# Changing a nanobody against gas vesicle protein GvpG

The target was gas vesicle protein GvpG from Brockia lithotrophica, and the sequence used may represent just one domain of it.

Target sequence: MDAGTSDSIFYVRELLARFGARIYLGKRQWELEWMEEELDELFESGLILREEYLKAKRILSRELRELAHTSDVSESPAEGE

The binder was a 125-residue nanobody (VHH), numbered here sequentially along its chain rather than by an antibody scheme.

Starting nanobody: QVQLVESGGGVVQPGRSLRLSCAASGSDFIIRHGGWYRQAPGKQRELVASIVVGNGITNYADSVKGRFTISRDNSKNTMYLQMNSLKPEDTAVYYCYATVRLPSPSYPRRLRRYWGQGTQVTVSS

Predicted starting complex, target first:
Amino acid sequence: MDAGTSDSIFYVRELLARFGARIYLGKRQWELEWMEEELDELFESGLILREEYLKAKRILSRELRELAHTSDVSESPAEGE
Amino acid sequence: QVQLVESGGGVVQPGRSLRLSCAASGSDFIIRHGGWYRQAPGKQRELVASIVVGNGITNYADSVKGRFTISRDNSKNTMYLQMNSLKPEDTAVYYCYATVRLPSPSYPRRLRRYWGQGTQVTVSS
């Protein structure tokens, strides 16, 4: 899915930012998982619409699957200590 | 650990008001979200009100909109539910909750929700 039309991680970040949830942890997998936690809490608390929740959940699920498949090369350890 | 203690419940006549309090205590926690649920006899637990602590955005169940107000004391870890124009159908055990993160850089921490033990509100003539 192309970023920037309707299904990009930017949508999820902007949705969470409305509630002050800006998540930067230095590892993309952790960021996506924390974003999902905040998203689930917002929906459970009635703070976002069902449509917003479902769209954000689809995007996060896709991003997590893609990360697992590609084994993002940025996770290659710089361990050569 | 976070402990939540509710107070302010009681028995009141229809049309009257009550103010519930929920005080959070513990060490080194950041509350991200809070709110109130209620459970009436023979009914499912339902969300009453919620608040995002940082920016104060709130939500209310349709059945309490315009009558109930959730708020927070900026100087305390205490949240309040002002319940005006109470009706018999508001009779329930009211439970506060807070969802927190522990401020620790050593490992990412997940959100954790904590619950109070509940306070009874009874509205009857």

The site on the target was mostly helical. It included an acidic stretch (Glu33, Glu37, Glu38, Glu41 and Glu44), the aromatic residues Phe19, Trp30 and Trp34, and a patch around Ser45 and Leu47. The starting nanobody met the glutamates mainly with CDR1 and CDR3, while CDR2 lay against the target's Phe19 and Ser45 to Leu47.

All structures here were modeled, so every effect on binding should be read as a prediction. In each round, a script changed the best design so far, called the incumbent, and the variant was compared with it.

## Round 1: H33Y and Y107R

With H33Y in CDR1 and Y107R in CDR3, the nanobody scored far above the starting design. His33 had hydrogen-bonded to target Glu38 and packed against Glu41. Tyr33 did both, and its larger ring also lay against target Glu38, Leu42 and Leu47. Arg107 touched target Trp30 and formed a salt bridge with Glu33, where Tyr107 had made no lasting contact. Either change could have supplied the gain, and both were carried forward.

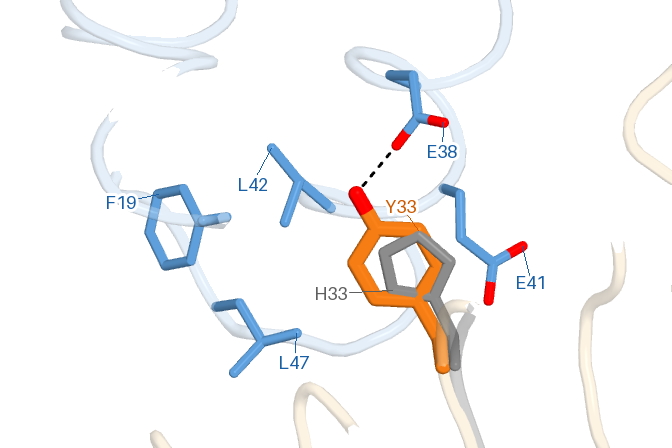
H33Y is shown with the old side chain in gray, the new one in orange, and target Phe19, Glu38, Glu41, Leu42 and Leu47 in blue. Dashes in these pictures mark polar contacts in a single prediction; the text goes by what most predictions agree on, which may be fewer bonds.

## Round 2: T99E and R101F

The CDR3 pair T99E and R101F ranked far lower than the incumbent. Thr99 had hydrogen-bonded to target Glu41, while Arg101 had engaged Trp34 and formed salt bridges with Glu37 and Glu38. The variant could not be placed reliably, so its contacts were unknown. Adding a negative charge and removing a positive one plausibly suited this acidic surface badly.

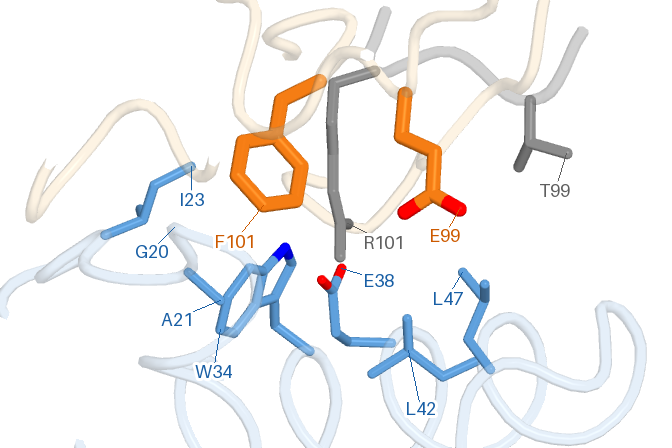
R101F and T99E are shown with target residues including Trp34, Glu38, Leu42 and Leu47.

## Round 3: Y33H and Y97K

Combining the reversion Y33H with Y97K in CDR3 gave a much poorer predicted binder. His33 kept the hydrogen bond to target Glu38 but did not reach the target's Leu47. Lys97 traded the tyrosine's hydrogen bond to target Ser45 for a salt bridge with Glu41, and the binder's Arg107 lost its bridge to Glu33. A new charge pair was evidently not enough to offset the losses.

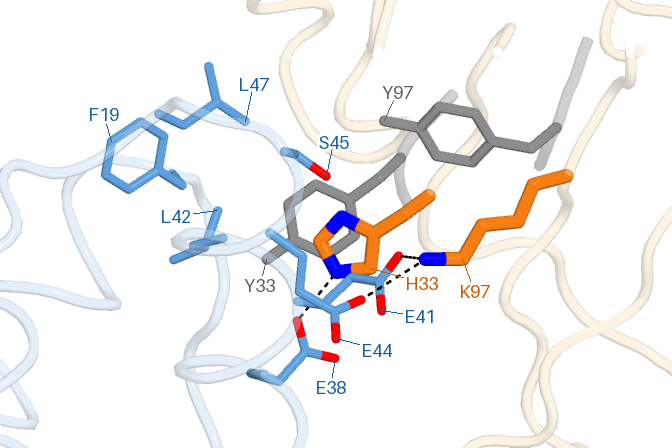
Y33H and Y97K are shown with target residues including Glu38, Glu41, Ser45 and Leu47.

## Round 4: S50Y and P108L

S50Y in CDR2 and P108L in CDR3 were together computed to be strongly unfavorable. Ser50 had rested against target Ser45 and hydrogen-bonded to its backbone, whereas Tyr50 touched the target's Leu47 instead. Pro108 had packed against target Leu25, Trp30 and Trp34, but Leu108 found no stable partner. Proline restricts the backbone, so its removal may have loosened the loop, although the paired change left that uncertain.

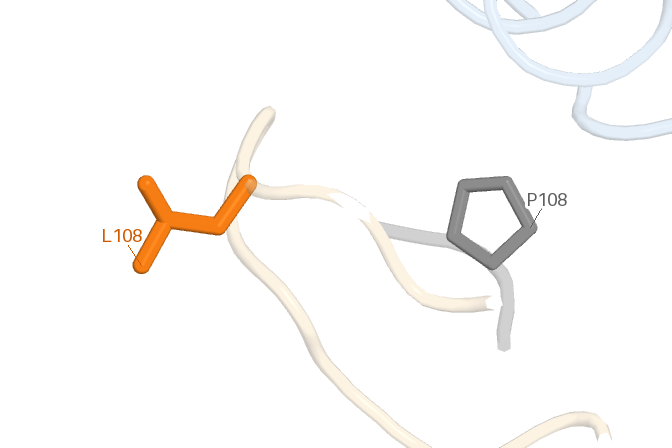
P108L is shown with the old binder laid onto the new pose, and no target residue close enough to draw.

## Round 5: Y33P

On its own, Y33P scored far below the incumbent. Pro33 still touched target Glu41 and Leu47, but the hydrogen bond to Glu38 and the packing on Glu38 and Leu42 were gone. Proline has neither a hydroxyl nor tyrosine's reach, which suggested that this spot favored a large ring with a hydrogen-bond donor.

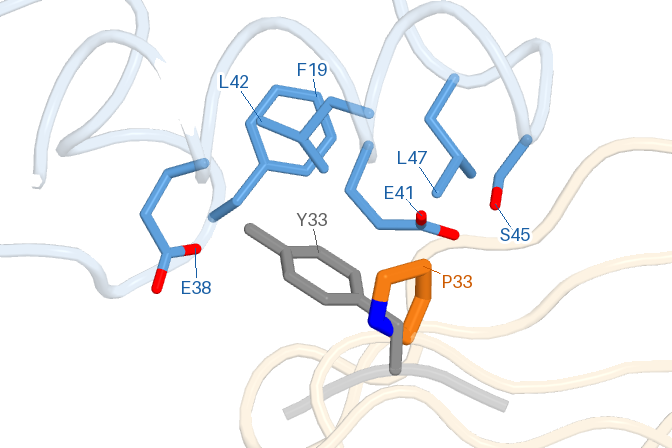
Y33P is shown with target residues including Glu38, Glu41, Leu42 and Leu47.

## Round 6: S50L

The single change S50L ranked much lower. Leu50 packed against target Ser45 and Leu47 but could not make serine's hydrogen bond to the Ser45 backbone. The binder's Tyr33 and Val52 also lost contact with the target's Leu47. The leucine seemed to gain its packing at its neighbors' expense.

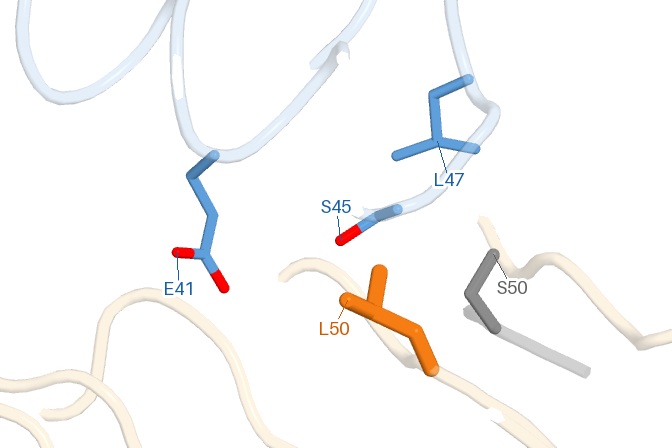
S50L is shown with target Glu41, Ser45 and Leu47.

## Round 7: G54V and R107F

G54V in CDR2, together with R107F, produced a better predicted binder. Val54 only grazed target Phe19 and Gly20, where the glycine had made no consistent contact. Phe107 gave up the salt bridge with target Glu33 and packed against Trp30, Glu33 and Trp34. An aromatic ring among tryptophans was a plausible source of the gain, though neither change was tried alone. Both entered the incumbent.

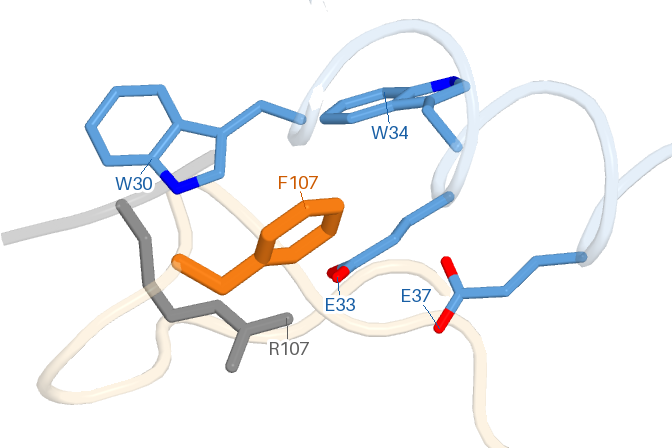
R107F is shown with target Trp30, Glu33, Trp34 and Glu37.

## Round 8: T99L and L111T

The variant carrying T99L and L111T, both in CDR3, scored well below the incumbent, by a large margin. Leu99 still packed on target Glu41 but made no hydrogen bond. Leu111 had lain along target Glu37, Glu38 and Glu41, whereas the shorter Thr111 only brushed Trp34, Glu37 and Glu38. The binder's Arg101 also lost its salt bridges, suggesting that the disturbance spread through the loop.

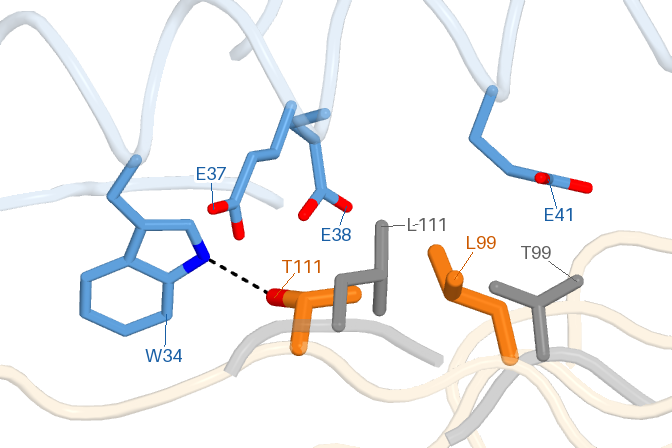
L111T and T99L are shown with target Trp34, Glu37, Glu38 and Glu41.

## Round 9: T99H and L111Y

Placing rings at the same positions, with T99H and L111Y, was computed to be highly unfavorable. His99 preserved both the hydrogen bond and the packing with target Glu41, but Tyr111 scarcely met Glu37. The binder's Pro108 also came away from target Leu25 and Trp30. The contacts pointed toward position 111, although crowding by the histidine could not be excluded.

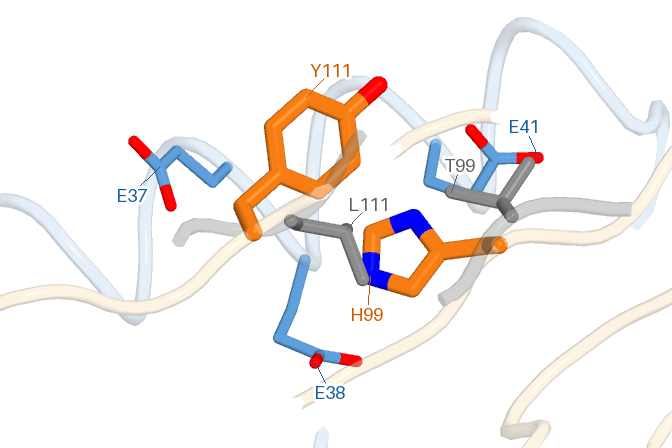
L111Y and T99H are shown with target Glu37, Glu38 and Glu41.

## Round 10: R32M and L111M

R32M in CDR1, paired with L111M, ranked about level with the incumbent and was not kept. Arg32 had formed a salt bridge with target Glu38 and a hydrogen bond to the Phe19 backbone, while Met32 only skimmed Glu38. Met111 retained leucine's packing and added a backbone hydrogen bond to target Glu37. Glutamate has a short hydrocarbon stem, which methionine, like leucine, can lie against. Either Arg32 was dispensable here or gains elsewhere masked its loss.

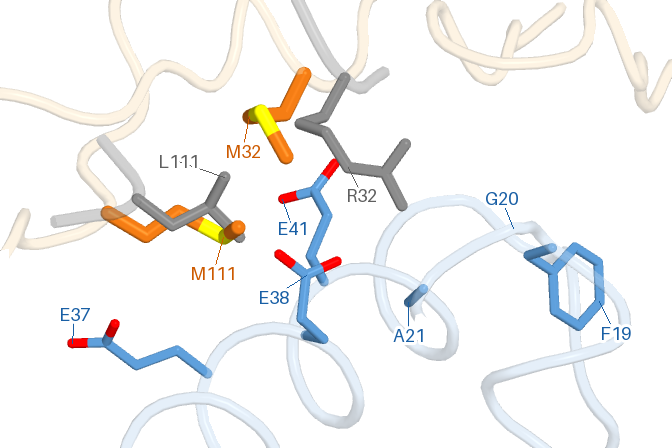
L111M and R32M are shown with target residues including Phe19, Glu37, Glu38 and Glu41.

## Round 11: R32Q and L111K

With R32Q and L111K, the nanobody became a far poorer predicted binder. Gln32, like Met32, hardly reached target Glu38. Unlike Met111, however, Lys111 held no steady contact, and the binder's Arg101 lost its packing on target Trp34 and its bridge to Glu37. The contrast with round 10 hinted that the lost packing at position 111 mattered.

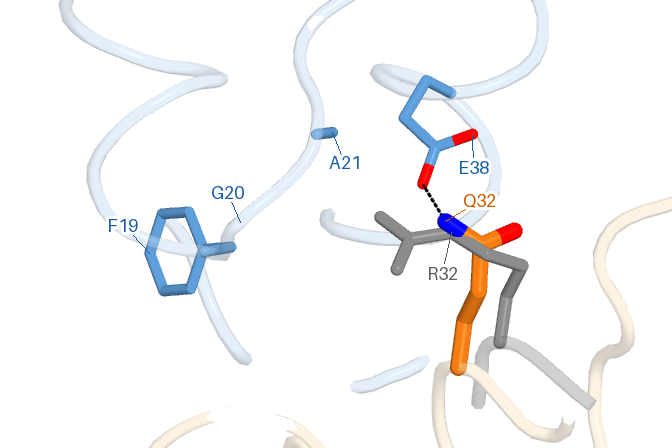
R32Q is shown with target Phe19, Gly20, Ala21 and Glu38.

## Round 12: P108A and R109Y

The neighboring CDR3 changes P108A and R109Y scored below the incumbent. Ala108 lost proline's contacts with target Leu25 and Trp30. Tyr109 packed on target Trp34, as Arg109 had, and also reached Leu25. Further along the interface, the binder's Arg101 lost its salt bridges, so the changes may have altered the loop's overall shape.

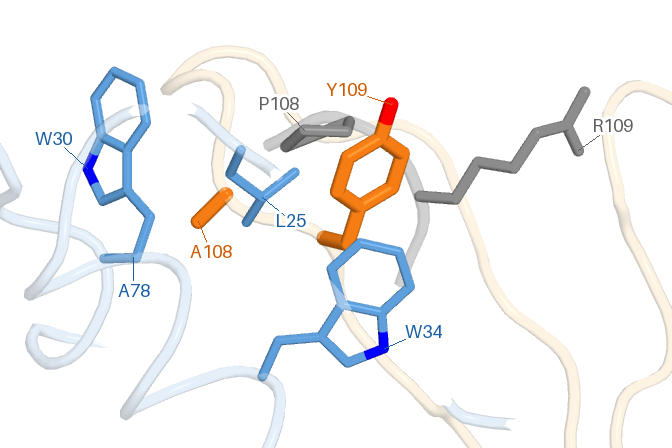
R109Y and P108A are shown with target Leu25, Trp30, Trp34 and Ala78.

## Round 13: T99S

T99S, which removed just a methyl group, ranked higher and was carried forward. Ser99 hydrogen-bonded to target Glu41 and packed against it, as threonine had. Elsewhere, the binder's Pro108 lost touch with target Leu25, and its Leu111 with Glu38. The contacts did not explain the improvement, though a smaller residue may have fitted more easily.

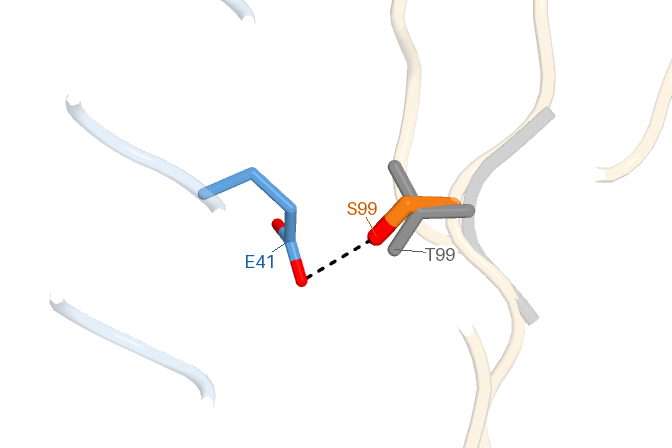
T99S is shown with target Glu41.

## Round 14: R32Y and R113Q

Replacing arginines in CDR1 and CDR3, through R32Y and R113Q, was computed to be very unfavorable. Arg32 had paired with target Glu38, while Arg113 had bridged Glu41 and Glu44 and hydrogen-bonded to Ser45. No dependable pose emerged for the variant. Because Arg32 had been replaced without net cost in round 10, Arg113 was the likelier critical loss, but a poorly fitting Tyr32 remained possible.

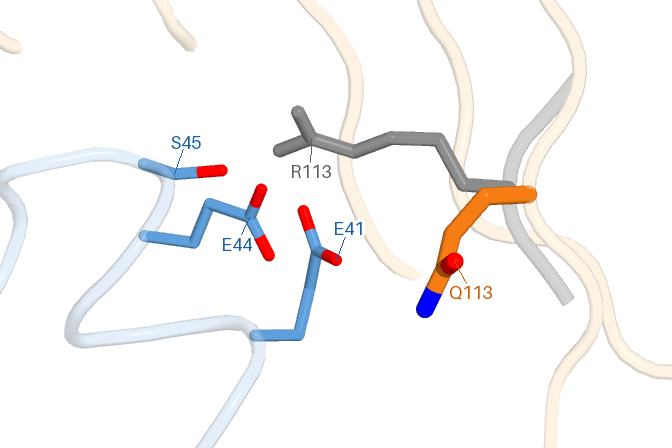
R113Q is shown with target Glu41, Glu44 and Ser45, with the variant laid onto the earlier design's pose.

## Round 15: S99A

S99A scored about the same as the incumbent, which kept its serine. Ala99 packed on target Glu41 without the hydrogen bond. Taken with round 13, this suggested that small size mattered more than the hydroxyl at position 99.

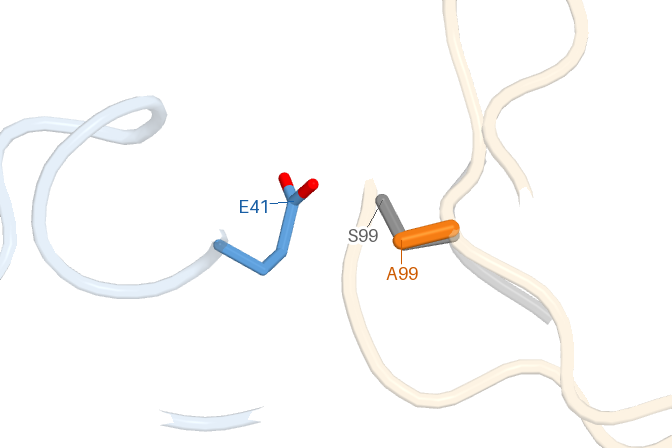
S99A is shown with target Glu41.

## Round 16: R109V

A poorer predicted binder resulted from R109V. Arg109 had lain against target Trp34, whereas Val109 made only a glancing contact with Glu37. The binder's Phe107 and Pro108 also lost packing on target Glu33 and Trp30, respectively. Arginine's long side chain and flat charged tip suit a tryptophan ring, and valine was probably too short to substitute.

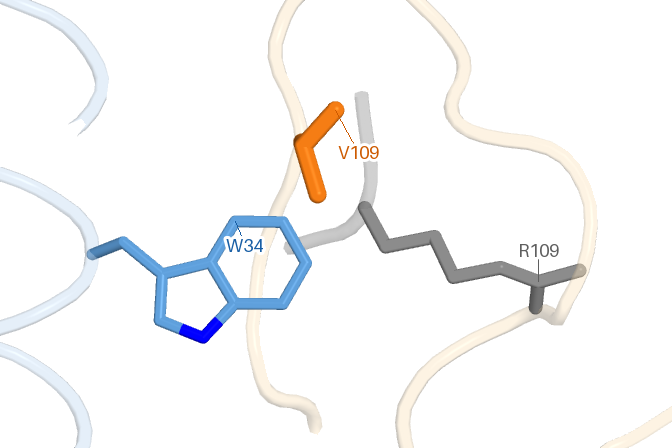
R109V is shown with target Trp34.

## Round 17: L111K

Tried alone, L111K ranked lower than the incumbent. Leu111 had packed on target Glu37 and Glu41, with a backbone hydrogen bond to Glu37. Lys111 kept only the packing on Glu37 and formed no salt bridge. Even among glutamates, this position appeared to favor nonpolar packing over positive charge.

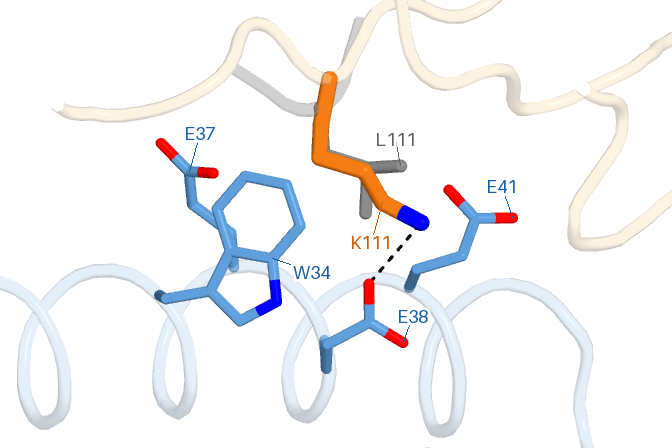
L111K is shown with target Trp34, Glu37, Glu38 and Glu41.

## Round 18: S50Y

S50Y, this time without a partner change, was computed to be unfavorable. Tyr50 hydrogen-bonded to target Glu41 and packed on Glu41, Ser45 and Leu47, but the bond to the Ser45 backbone disappeared. The binder's Tyr33 left the target's Leu47, and framework residues Tyr37 and Leu47 lost their contacts with target Glu44 and Ser45. The bulky ring probably disturbed a close fit.

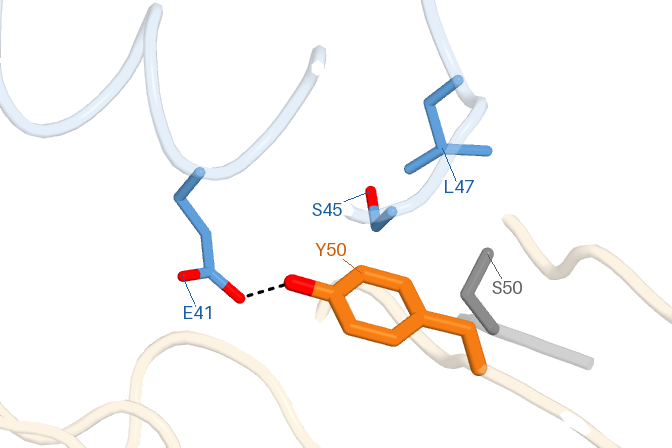
S50Y is shown with target Glu41, Ser45 and Leu47.

## Round 19: S50G

The S50G variant scored below the incumbent. Gly50 had no lasting contact with the target, and the binder's Tyr33 again lost the target's Leu47. Smallness alone was therefore insufficient. Every replacement for Ser50 lacked its hydrogen bond to the target's Ser45 backbone, making that bond a likely reason for the preference.

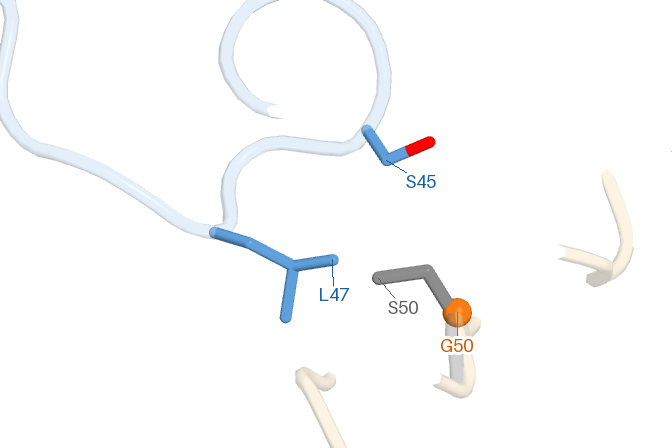
S50G is shown with target Ser45 and Leu47.

## The final design

The best design overall came from round 13 and differed from the start by H33Y, G54V, T99S and Y107F. It ranked far higher than the starting nanobody, and its interface was predicted with confidence.

Final nanobody: QVQLVESGGGVVQPGRSLRLSCAASGSDFIIRYGGWYRQAPGKQRELVASIVVVNGITNYADSVKGRFTISRDNSKNTMYLQMNSLKPEDTAVYYCYASVRLPSPSFPRRLRRYWGQGTQVTVSS

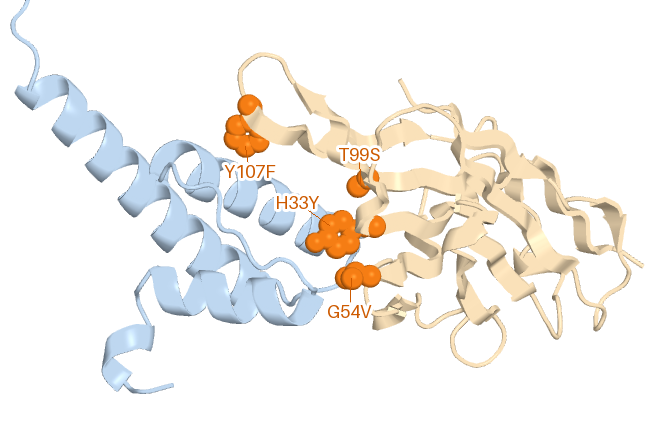
The whole final complex is shown with the target in pale blue, the binder in pale orange, and side chains that differ from the start as orange spheres.

## What the predictions favor against GvpG

The predictions favored positive charge at particular places along the target's acidic stretch. The binder's Arg101 paired with Glu37 and Glu38, and its Arg113 with Glu41 and Glu44, although both were replaced only alongside other changes. Binder Arg110 and Arg32 also made salt bridges, but the former was never varied and the latter could be replaced in one pairing.

Beside these charges, the favored binder had tyrosine at position 33, bonding to target Glu38 and covering Leu42 and Leu47. Its Phe107, Pro108 and Arg109 lay against the target's Trp30 and Trp34, with the clearest single-change evidence for Arg109. Binder position 50 favored serine, position 99 a small residue such as serine or alanine, and position 111 leucine or possibly methionine.

The models argued against proline at binder position 33, bulky residues or glycine at 50, valine at 109 and lysine at 111. Paired changes also cautioned against enlarging residue 99, replacing Pro108 or removing the CDR3 arginines. Overall, the predictions favored side chains that fitted their own spot while leaving their neighbors' contacts largely intact.